# Designing an antibody against an archaeal DNA methyltransferase repair protein

The target was an archaeal methylated-DNA--[protein]-cysteine S-methyltransferase, which repairs DNA by moving a methyl group from damaged guanine onto its own cysteine. The site combined several loops with a neighboring helical surface.

Target sequence: MNECELIDDLIRYLRGEVVDFSGYEVDLSGLTDFEQEVIKEARKIEYGSVVTYSELAARIRKPNTARAVGNALSKNPAPIVIPCHRVVSKGGIGGYAFGVEAKRRLLKLETKNPGNAAATQGTCNR

Starting antibody Fv: VH: QVQLVQSGAEVKKPGASVKVSCKASGYPFYYYRMNWVRQAPGQGLEWMGDIDPVLDEAQYDKKFQGRVTMTRDTSISTAYMELSRLRSDDTAVYYCARTPLGYLERKAMDVWGQGTTVTVSS VL: DIQMTQSPSFLSASVGDRVTITCRASQGISSYLAWYQQKPEKAPKRLIYAASKLDSGVPSRFSGSGSGTEFTLTISSLQPEDFATYYCQQYYSSPYTFGQGTKLEIK

Folding the sequences together gives this model.
């Protein structure tokens, strides 16, 4: 996997483009089986969509584990590539490892209409 | 069944405020933005703004900025629109309408409330 | 803001006619355009989204086309229930503006 491709894709994403990060491998070997299940399921949440902690727990067939799901998501080794910012509580935005304001910015970015879509793609110099 | 039910008709005097409610049922409330659209008698449709139920953040057409407030109460699946300092040209039918929250596969407003008539007269 | 202009504002036609209503955006909106039908004293009903995708339950005589700045709604053979006012709306960028409407009446 090319680090220049990831950097370029992250720049495109932050400019408001829809980017598919599913092709990037992420090392989860430091996480428990439960934590890996949570993170792999969170990775399936589409751009601009949200899922509640309890719904994510249900999707991995371990209902009533919403708090443990939240704890697992806090251990996400690759934010944005694994979109834990898309997991919210039923009453609002919920927590985020890098602070609620960062989560708010990412969610706003993903729910903007395309009229504010990103400018030209950047490239990584070698 | 997906349904949006709005509060009843209102008669107001100039300078007053009106608050219209829109109660949602049959779908997960926090997966959809709630829009407000008005229509003056014999006139076309006018988008006023919307609210993101997750972020609790609204955006407004600049025409209404400073006079309109859009809110929601997720515990009762209800959105609200309040318009202040009413004028006679605010006489209209006010609709709520939902749109999917996400960017991909945005489908515009798919479900509308029945409308709430607001009459502003002296 | 993106202005949406419909043409014609008023159209008189007979049952069985083919009707075309156009909508022009003041700037490019890709395919983020919807068409609504509204009958007197009723809420609008969405017919088409994404410029050309027909809602479930909408008769196949309705079709939409276009991208960028010019869009059309076509009714291939008018039925009595099709006499209504039609609106386009862009949802590319806020404010999500509507066209002024096209009133379709019986000739």

Binder residues here carry a VH or VL label and are numbered sequentially along each chain; unlabelled residues belong to the target. Every structure, gain, loss and tie was a computed estimate rather than a measurement.

At the start, VH Leu55 lay against Ile93, Arg104, Leu107 and Lys108, while VH Glu57 formed salt bridges with Arg104 and Lys108. CDR-H1 rested near Val50, CDR-H3 reached Gly48, and VL met the loop from Asn113 to Gly115.

1. The model said that VH glycine 102 to tyrosine, with VL tyrosine 92 to asparagine, greatly weakened the interface. VH Gly102 had made a backbone-to-backbone hydrogen bond with Gly48, and VL Tyr92 another with Gly115 while covering Pro114. The candidate could not be placed reliably, so crowding and lost packing were only possible explanations. The start remained the running best.

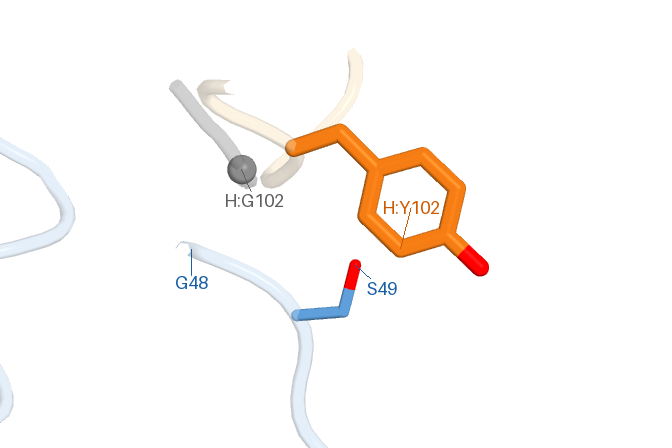
VH glycine 102 to tyrosine overlaid on the earlier pose near Gly48 and Ser49, with the old residue gray, the new orange and the target blue. Here and below, any dashes link polar atoms that lie close in one sampled model; a bond that most other predictions lack is treated as absent in the text.

2. The predicted interaction of the candidate with VH arginine 33 to lysine and VL serine 94 to threonine gained considerable strength over the running best. VH position 33 only grazed Thr111 either way. VL Ser94 had lacked a steady partner, whereas VL Thr94 hydrogen-bonded to Asn116, including through backbone, and neighboring VL Ser93 settled against Gly115. The branched threonine may have steadied CDR-L3, though neither mutation was tested alone. Both were carried forward.

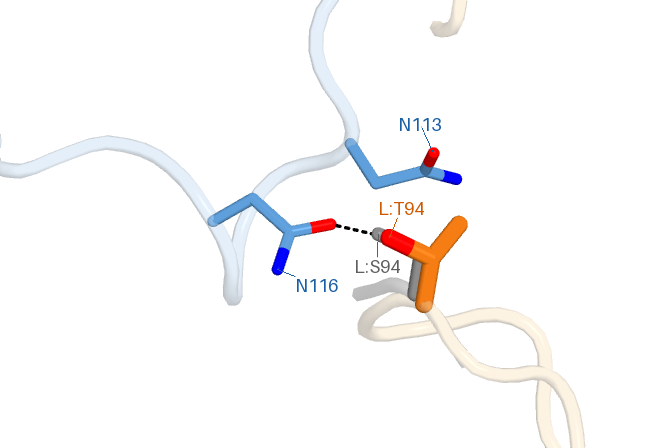
VL serine 94 to threonine, beside Asn113 and Asn116.

3. Against the running best, the candidate with VH tyrosine 103 to lysine and VH lysine 107 to arginine won on predicted affinity. VH position 103 traded packing on Pro114 for glancing contact with Glu46 and Tyr47. VH Arg107 hydrogen-bonded to the Glu110 backbone, where lysine had made no lasting contact. Arginine's longer reach and broad hydrogen-bonding head plausibly suited this helix end. Both mutations were kept.

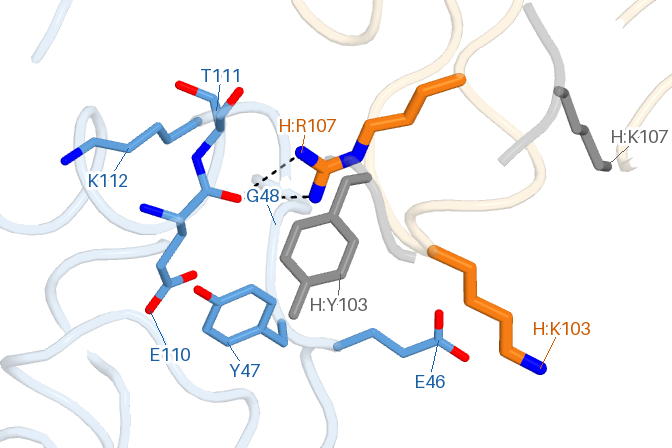
VH tyrosine 103 to lysine and VH lysine 107 to arginine, superimposed near Glu46, Tyr47 and Glu110.

4. Here VH glycine 102 to glutamate was examined with VL tyrosine 96 to histidine. Predicted binding was sharply diminished. VH Gly102 had bonded to Gly48, and VL Tyr96 had both packed against and hydrogen-bonded to Asn113. A new charge beside the target backbone, or a shorter ring, could have hurt, but no trustworthy pose emerged to tell us. Neither was kept.

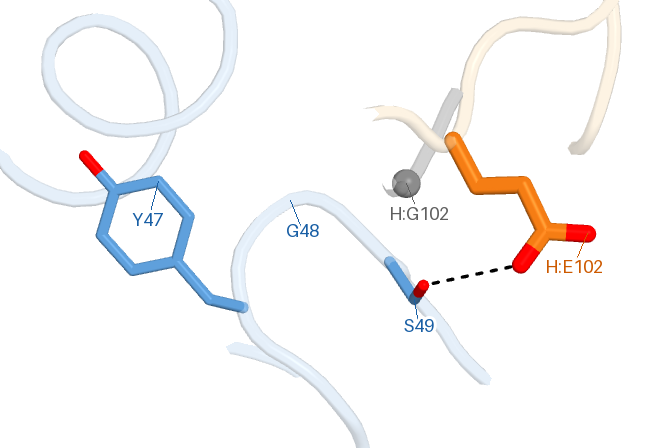
VH glycine 102 to glutamate, beside Tyr47, Gly48 and Ser49.

5. When VH alanine 58 to threonine and VH arginine 107 to lysine went into the binder, computed affinity fell. VH position 58 had no stable contact in either form. VH Lys107 merely brushed Glu110 and Thr111, giving up arginine's backbone bond, although VH Val54 gained packing on Ile93. This added to the case for arginine, and the running best stood.

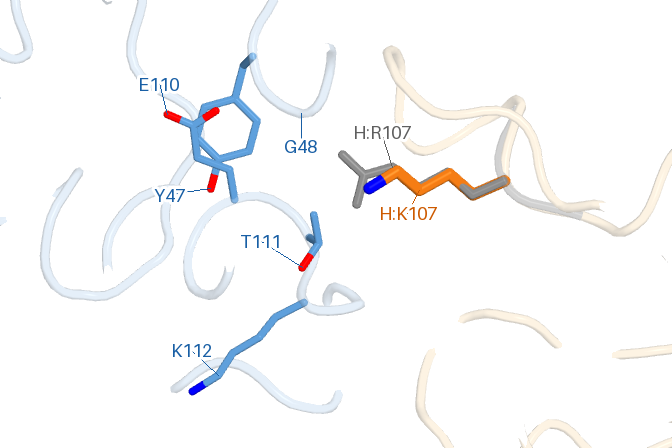
VH arginine 107 to lysine, near Glu110, Thr111 and Lys112.

6. Owing to VH tyrosine 31 to glutamine and VH aspartate 52 to asparagine, the modelled complex strengthened. VH Tyr31 had leaned on Val50 and Val51; glutamine's amide instead hydrogen-bonded to the Val50 backbone. VH position 52 still only skimmed Thr111. Meanwhile, VH Tyr30 gained packing on Val50 and a hydrogen bond to Glu55, and VH Leu101 came against Thr111, so part of the benefit may have been indirect. This became the running best.

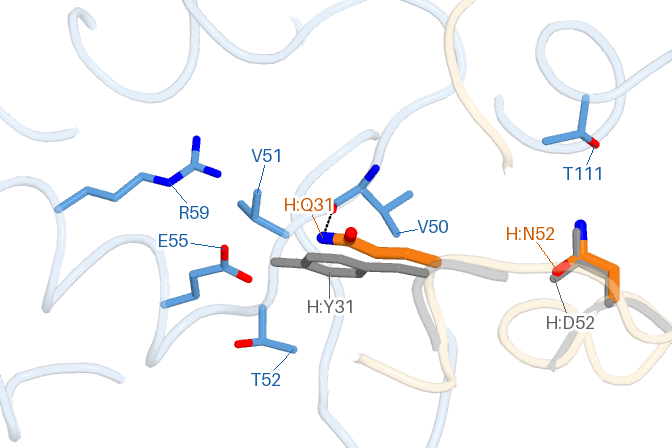
VH tyrosine 31 to glutamine and VH aspartate 52 to asparagine, with Val50, Glu55 and Thr111.

7. According to the model, VH leucine 55 to lysine with VH leucine 101 to serine severely weakened the interface. VH Leu55 had nestled among Arg104, Leu107 and Lys108, with a backbone hydrogen bond to Arg104, and VH Leu101 had covered Thr111. Placing a positive charge between basic residues probably hurt, but without a dependable pose that remained an inference. Both leucines stayed.

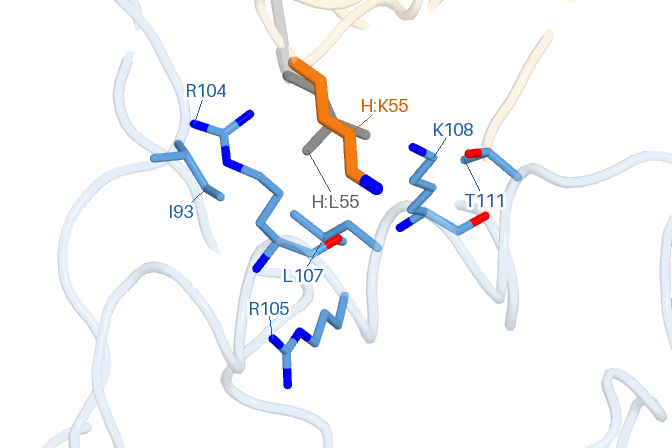
VH leucine 55 to lysine, overlaid on the earlier pose near Arg104, Leu107 and Lys108.

8. With VH tyrosine 32 to histidine and VH arginine 106 to aspartate, the predicted interaction kept roughly the strength of the running best. Neither position held the target steadily before or after, which probably explained why even a charge reversal was tolerated. The mutations were not adopted.

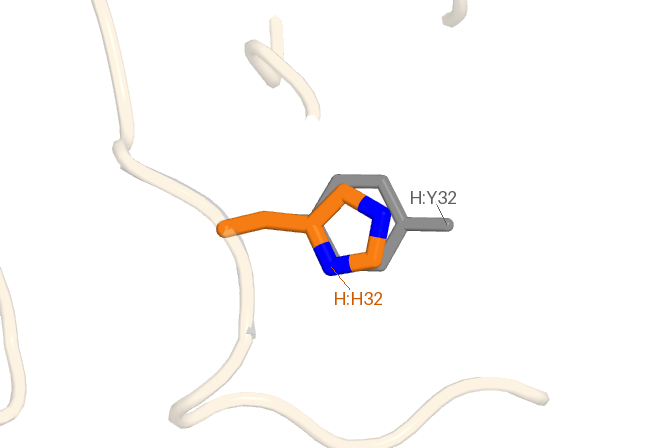
VH tyrosine 32 to histidine, with no target residue close enough to draw.

9. Set against the running best, the candidate with VH glutamine 31 to leucine and VH lysine 33 to threonine lost on predicted affinity. VH Leu31 rested on Val50, but its hydrocarbon side chain could not replace glutamine's hydrogen bond. VH Lys33, by now bonded to the Thr111 backbone, gave way to a shorter residue with no steady contact. VH Leu101 also left Thr111. A new bond from VH Arg107 to that residue's backbone apparently did not compensate, and the pair was dropped.

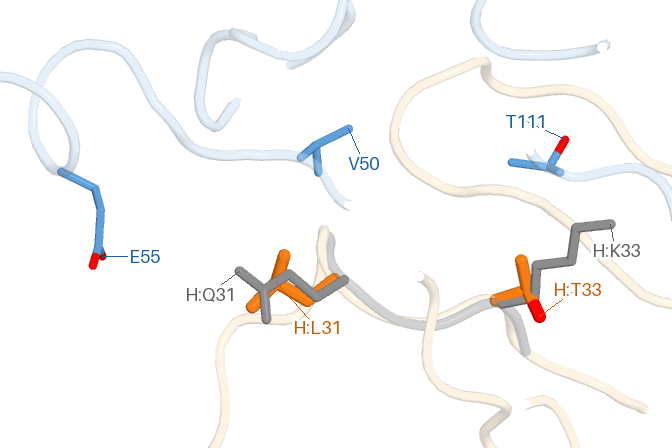
VH glutamine 31 to leucine and VH lysine 33 to threonine, with Val50, Glu55 and Thr111.

10. Next, VH lysine 103 to arginine was examined with VH alanine 108 to glycine. Computed binding was diminished. VH Lys103 had come to pack against Glu46, whereas arginine only grazed Glu46 and Tyr47. VH position 108 stayed off the target, yet VH Arg107 switched its bond from the backbone of Glu110 to that of Thr111. Glycine may have loosened the loop. Neither mutation was retained.

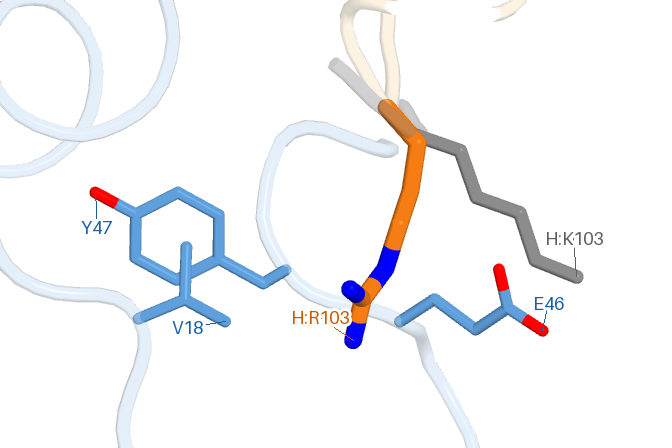
VH lysine 103 to arginine, near Val18, Glu46 and Tyr47.

11. When VH glutamine 31 to isoleucine and VL threonine 94 to asparagine were introduced, predicted affinity fell. Again, packing on Val50 replaced a hydrogen bond to its backbone, and VL Asn94 bonded to Asn113 instead of Asn116. VH Tyr30 lost its bond to Glu55, VL Tyr91 its bond to Asn113, and VL Tyr92 its packing on Pro114. These losses seemed to outweigh a new bond from VH Asn52 to Thr111, and the running best stood.

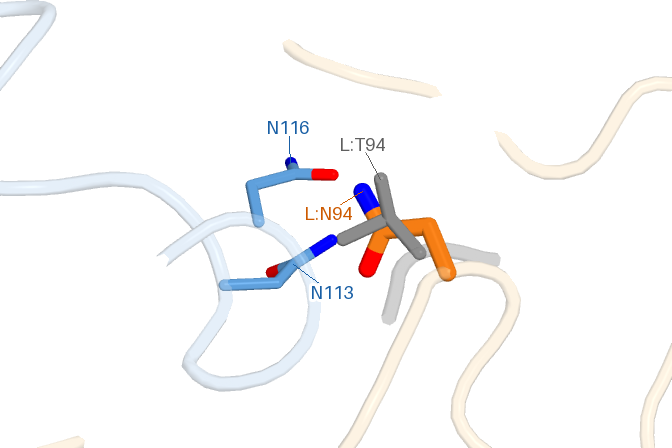
VL threonine 94 to asparagine, beside Asn113 and Asn116.

12. Owing to VH asparagine 52 to serine and VH glycine 102 to serine, the modelled complex weakened. VH position 52 lost its faint touch on Thr111. VH Ser102 lay against Ser49 but lacked glycine's backbone bond to Gly48, suggesting that even a small side chain altered the fit there. The candidate was set aside.

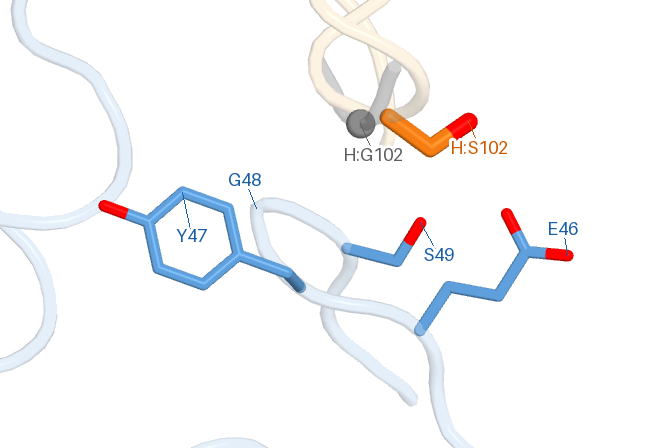
VH glycine 102 to serine, beside the loop from Glu46 to Ser49.

13. The model said that VL tyrosine 32 to isoleucine and VL tyrosine 92 to asparagine weakened the interface. Both rings had packed against Pro114, a favorable pairing of aromatics with proline. VL Ile32 made no steady contact, and VL Asn92 only brushed Asn113 and Pro114, losing the Gly115 backbone bond. VL Thr94 also released Asn116. New contacts with Thr111 from VH Lys33 and VH Asn52 seemingly fell short, and both tyrosines stayed.

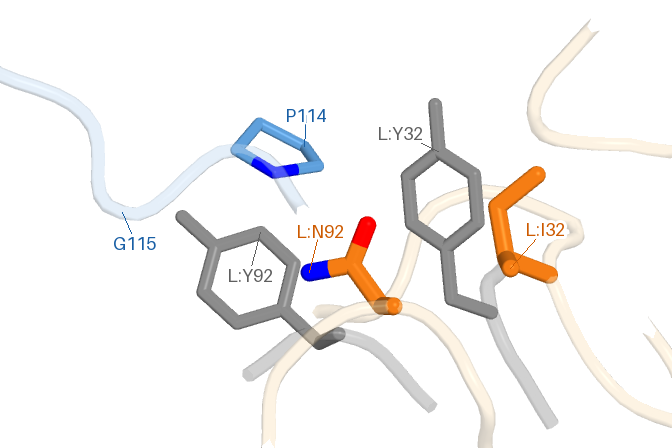
VL tyrosine 92 to asparagine and VL tyrosine 32 to isoleucine, with Pro114 and Gly115.

14. The computed interaction of the candidate with VH glycine 102 to proline and VH lysine 103 to tyrosine lost strength against the running best. Proline, which has no backbone amide hydrogen, met Thr111 instead of bonding to Gly48. Tyrosine exchanged packing on Glu46 for light contact with Tyr47 and Lys112. VH Leu104 left Pro114, and VH Arg107 lost its bonds to the Glu110 and Lys112 backbone, suggesting a wider distortion of CDR-H3. The pair was dropped.

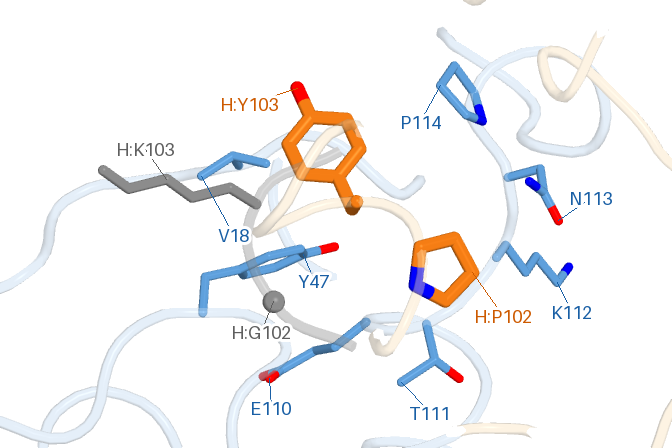
VH glycine 102 to proline and VH lysine 103 to tyrosine, superimposed near Tyr47, Thr111 and Lys112.

15. Against the running best, the candidate with VH asparagine 52 to aspartate and VH leucine 101 to arginine roughly tied on predicted affinity. VH position 52 still skimmed Thr111, while VH position 101 shifted its packing from Thr111 to Val50. VH Arg107 gained a bond to the Thr111 backbone as VH Lys33 lost its own. Notice that VH Gly102 lost its Gly48 bond too, so that bond alone probably did not explain the apparent preference for glycine. The running best was unchanged.

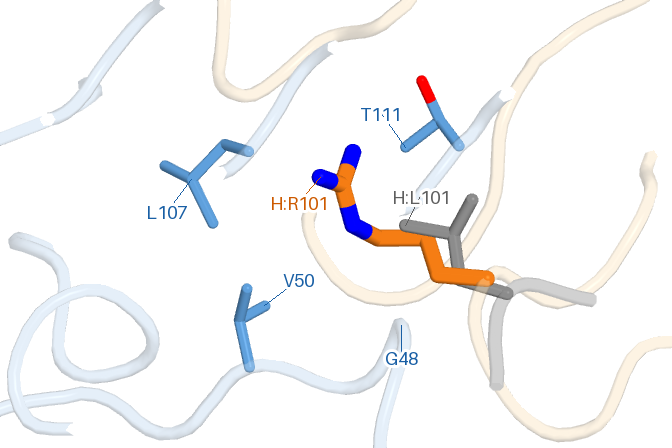
VH leucine 101 to arginine, among Gly48, Val50, Leu107 and Thr111.

16. When VH tyrosine 30 to valine and VH lysine 103 to aspartate went in, predicted affinity held about level. Valine kept only glancing contacts where tyrosine had packed against Val50 and Thr52 and bonded to Glu55. Aspartate left Glu46 and grazed Tyr47 and Ser49. Other residues may have compensated: VH Gln31 gained packing on Val50 and a bond to Glu55, and VH Val54 paired its backbone with Ile93. Neither mutation was adopted.

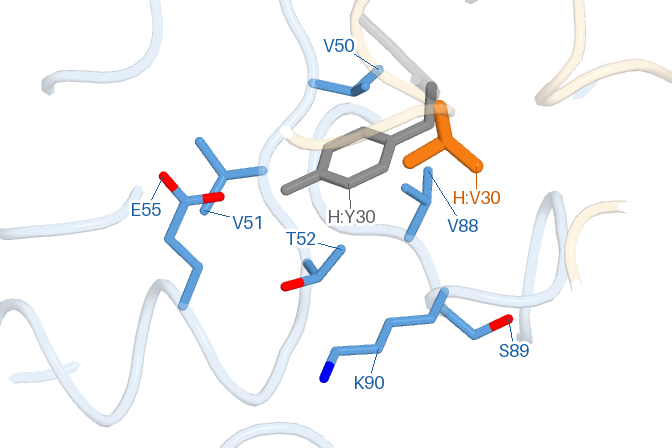
VH tyrosine 30 to valine, near Val50, Thr52, Glu55 and Lys90.

The best design overall was candidate 6, which also carried the mutations of candidates 2 and 3. It differed from the start by VH Gln31, VH Lys33, VH Asn52, VH Lys103, VH Arg107 and VL Thr94. Its predicted binding was far better than the start's, and its interface was modelled with confidence.

Final sequences: VH: QVQLVQSGAEVKKPGASVKVSCKASGYPFYQYKMNWVRQAPGQGLEWMGDINPVLDEAQYDKKFQGRVTMTRDTSISTAYMELSRLRSDDTAVYYCARTPLGKLERRAMDVWGQGTTVTVSS VL: DIQMTQSPSFLSASVGDRVTITCRASQGISSYLAWYQQKPEKAPKRLIYAASKLDSGVPSRFSGSGSGTEFTLTISSLQPEDFATYYCQQYYSTPYTFGQGTKLEIK

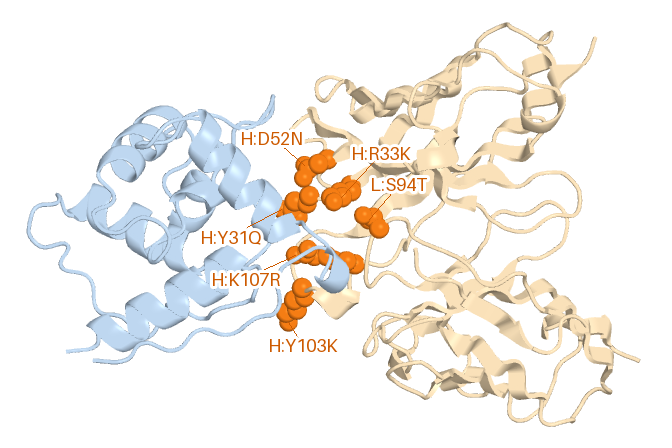
The whole final complex, with the target pale blue, the binder pale orange and side chains that differ from the start as orange spheres.

So what did this target want from a binder? Mutations came in pairs, so each preference was an inference. The predictions favored side chains able to donate hydrogen bonds to exposed target backbone: VH Gln31 to Val50, VH Lys33 to Thr111, and VH Arg107 to Glu110 and Lys112. Along the loop from Asn113 to Asn116, they favored aromatic VL Tyr32, VL Tyr92 and VL Tyr96, together with small, polar VL Thr94. At the basic helix, they favored hydrophobic VH Leu55, alongside acidic VH Glu57, which was never varied. Beside Gly48, they favored VH Gly102, since every candidate that replaced it fared worse.

The predictions left some room for change at VH positions 30, 32, 52, 101, 103 and 106, depending on the substitution. They argued against a side chain at VH 102, a positive charge at VH 55, hydrophobic replacements for VH Gln31, and removing the VL rings around Pro114.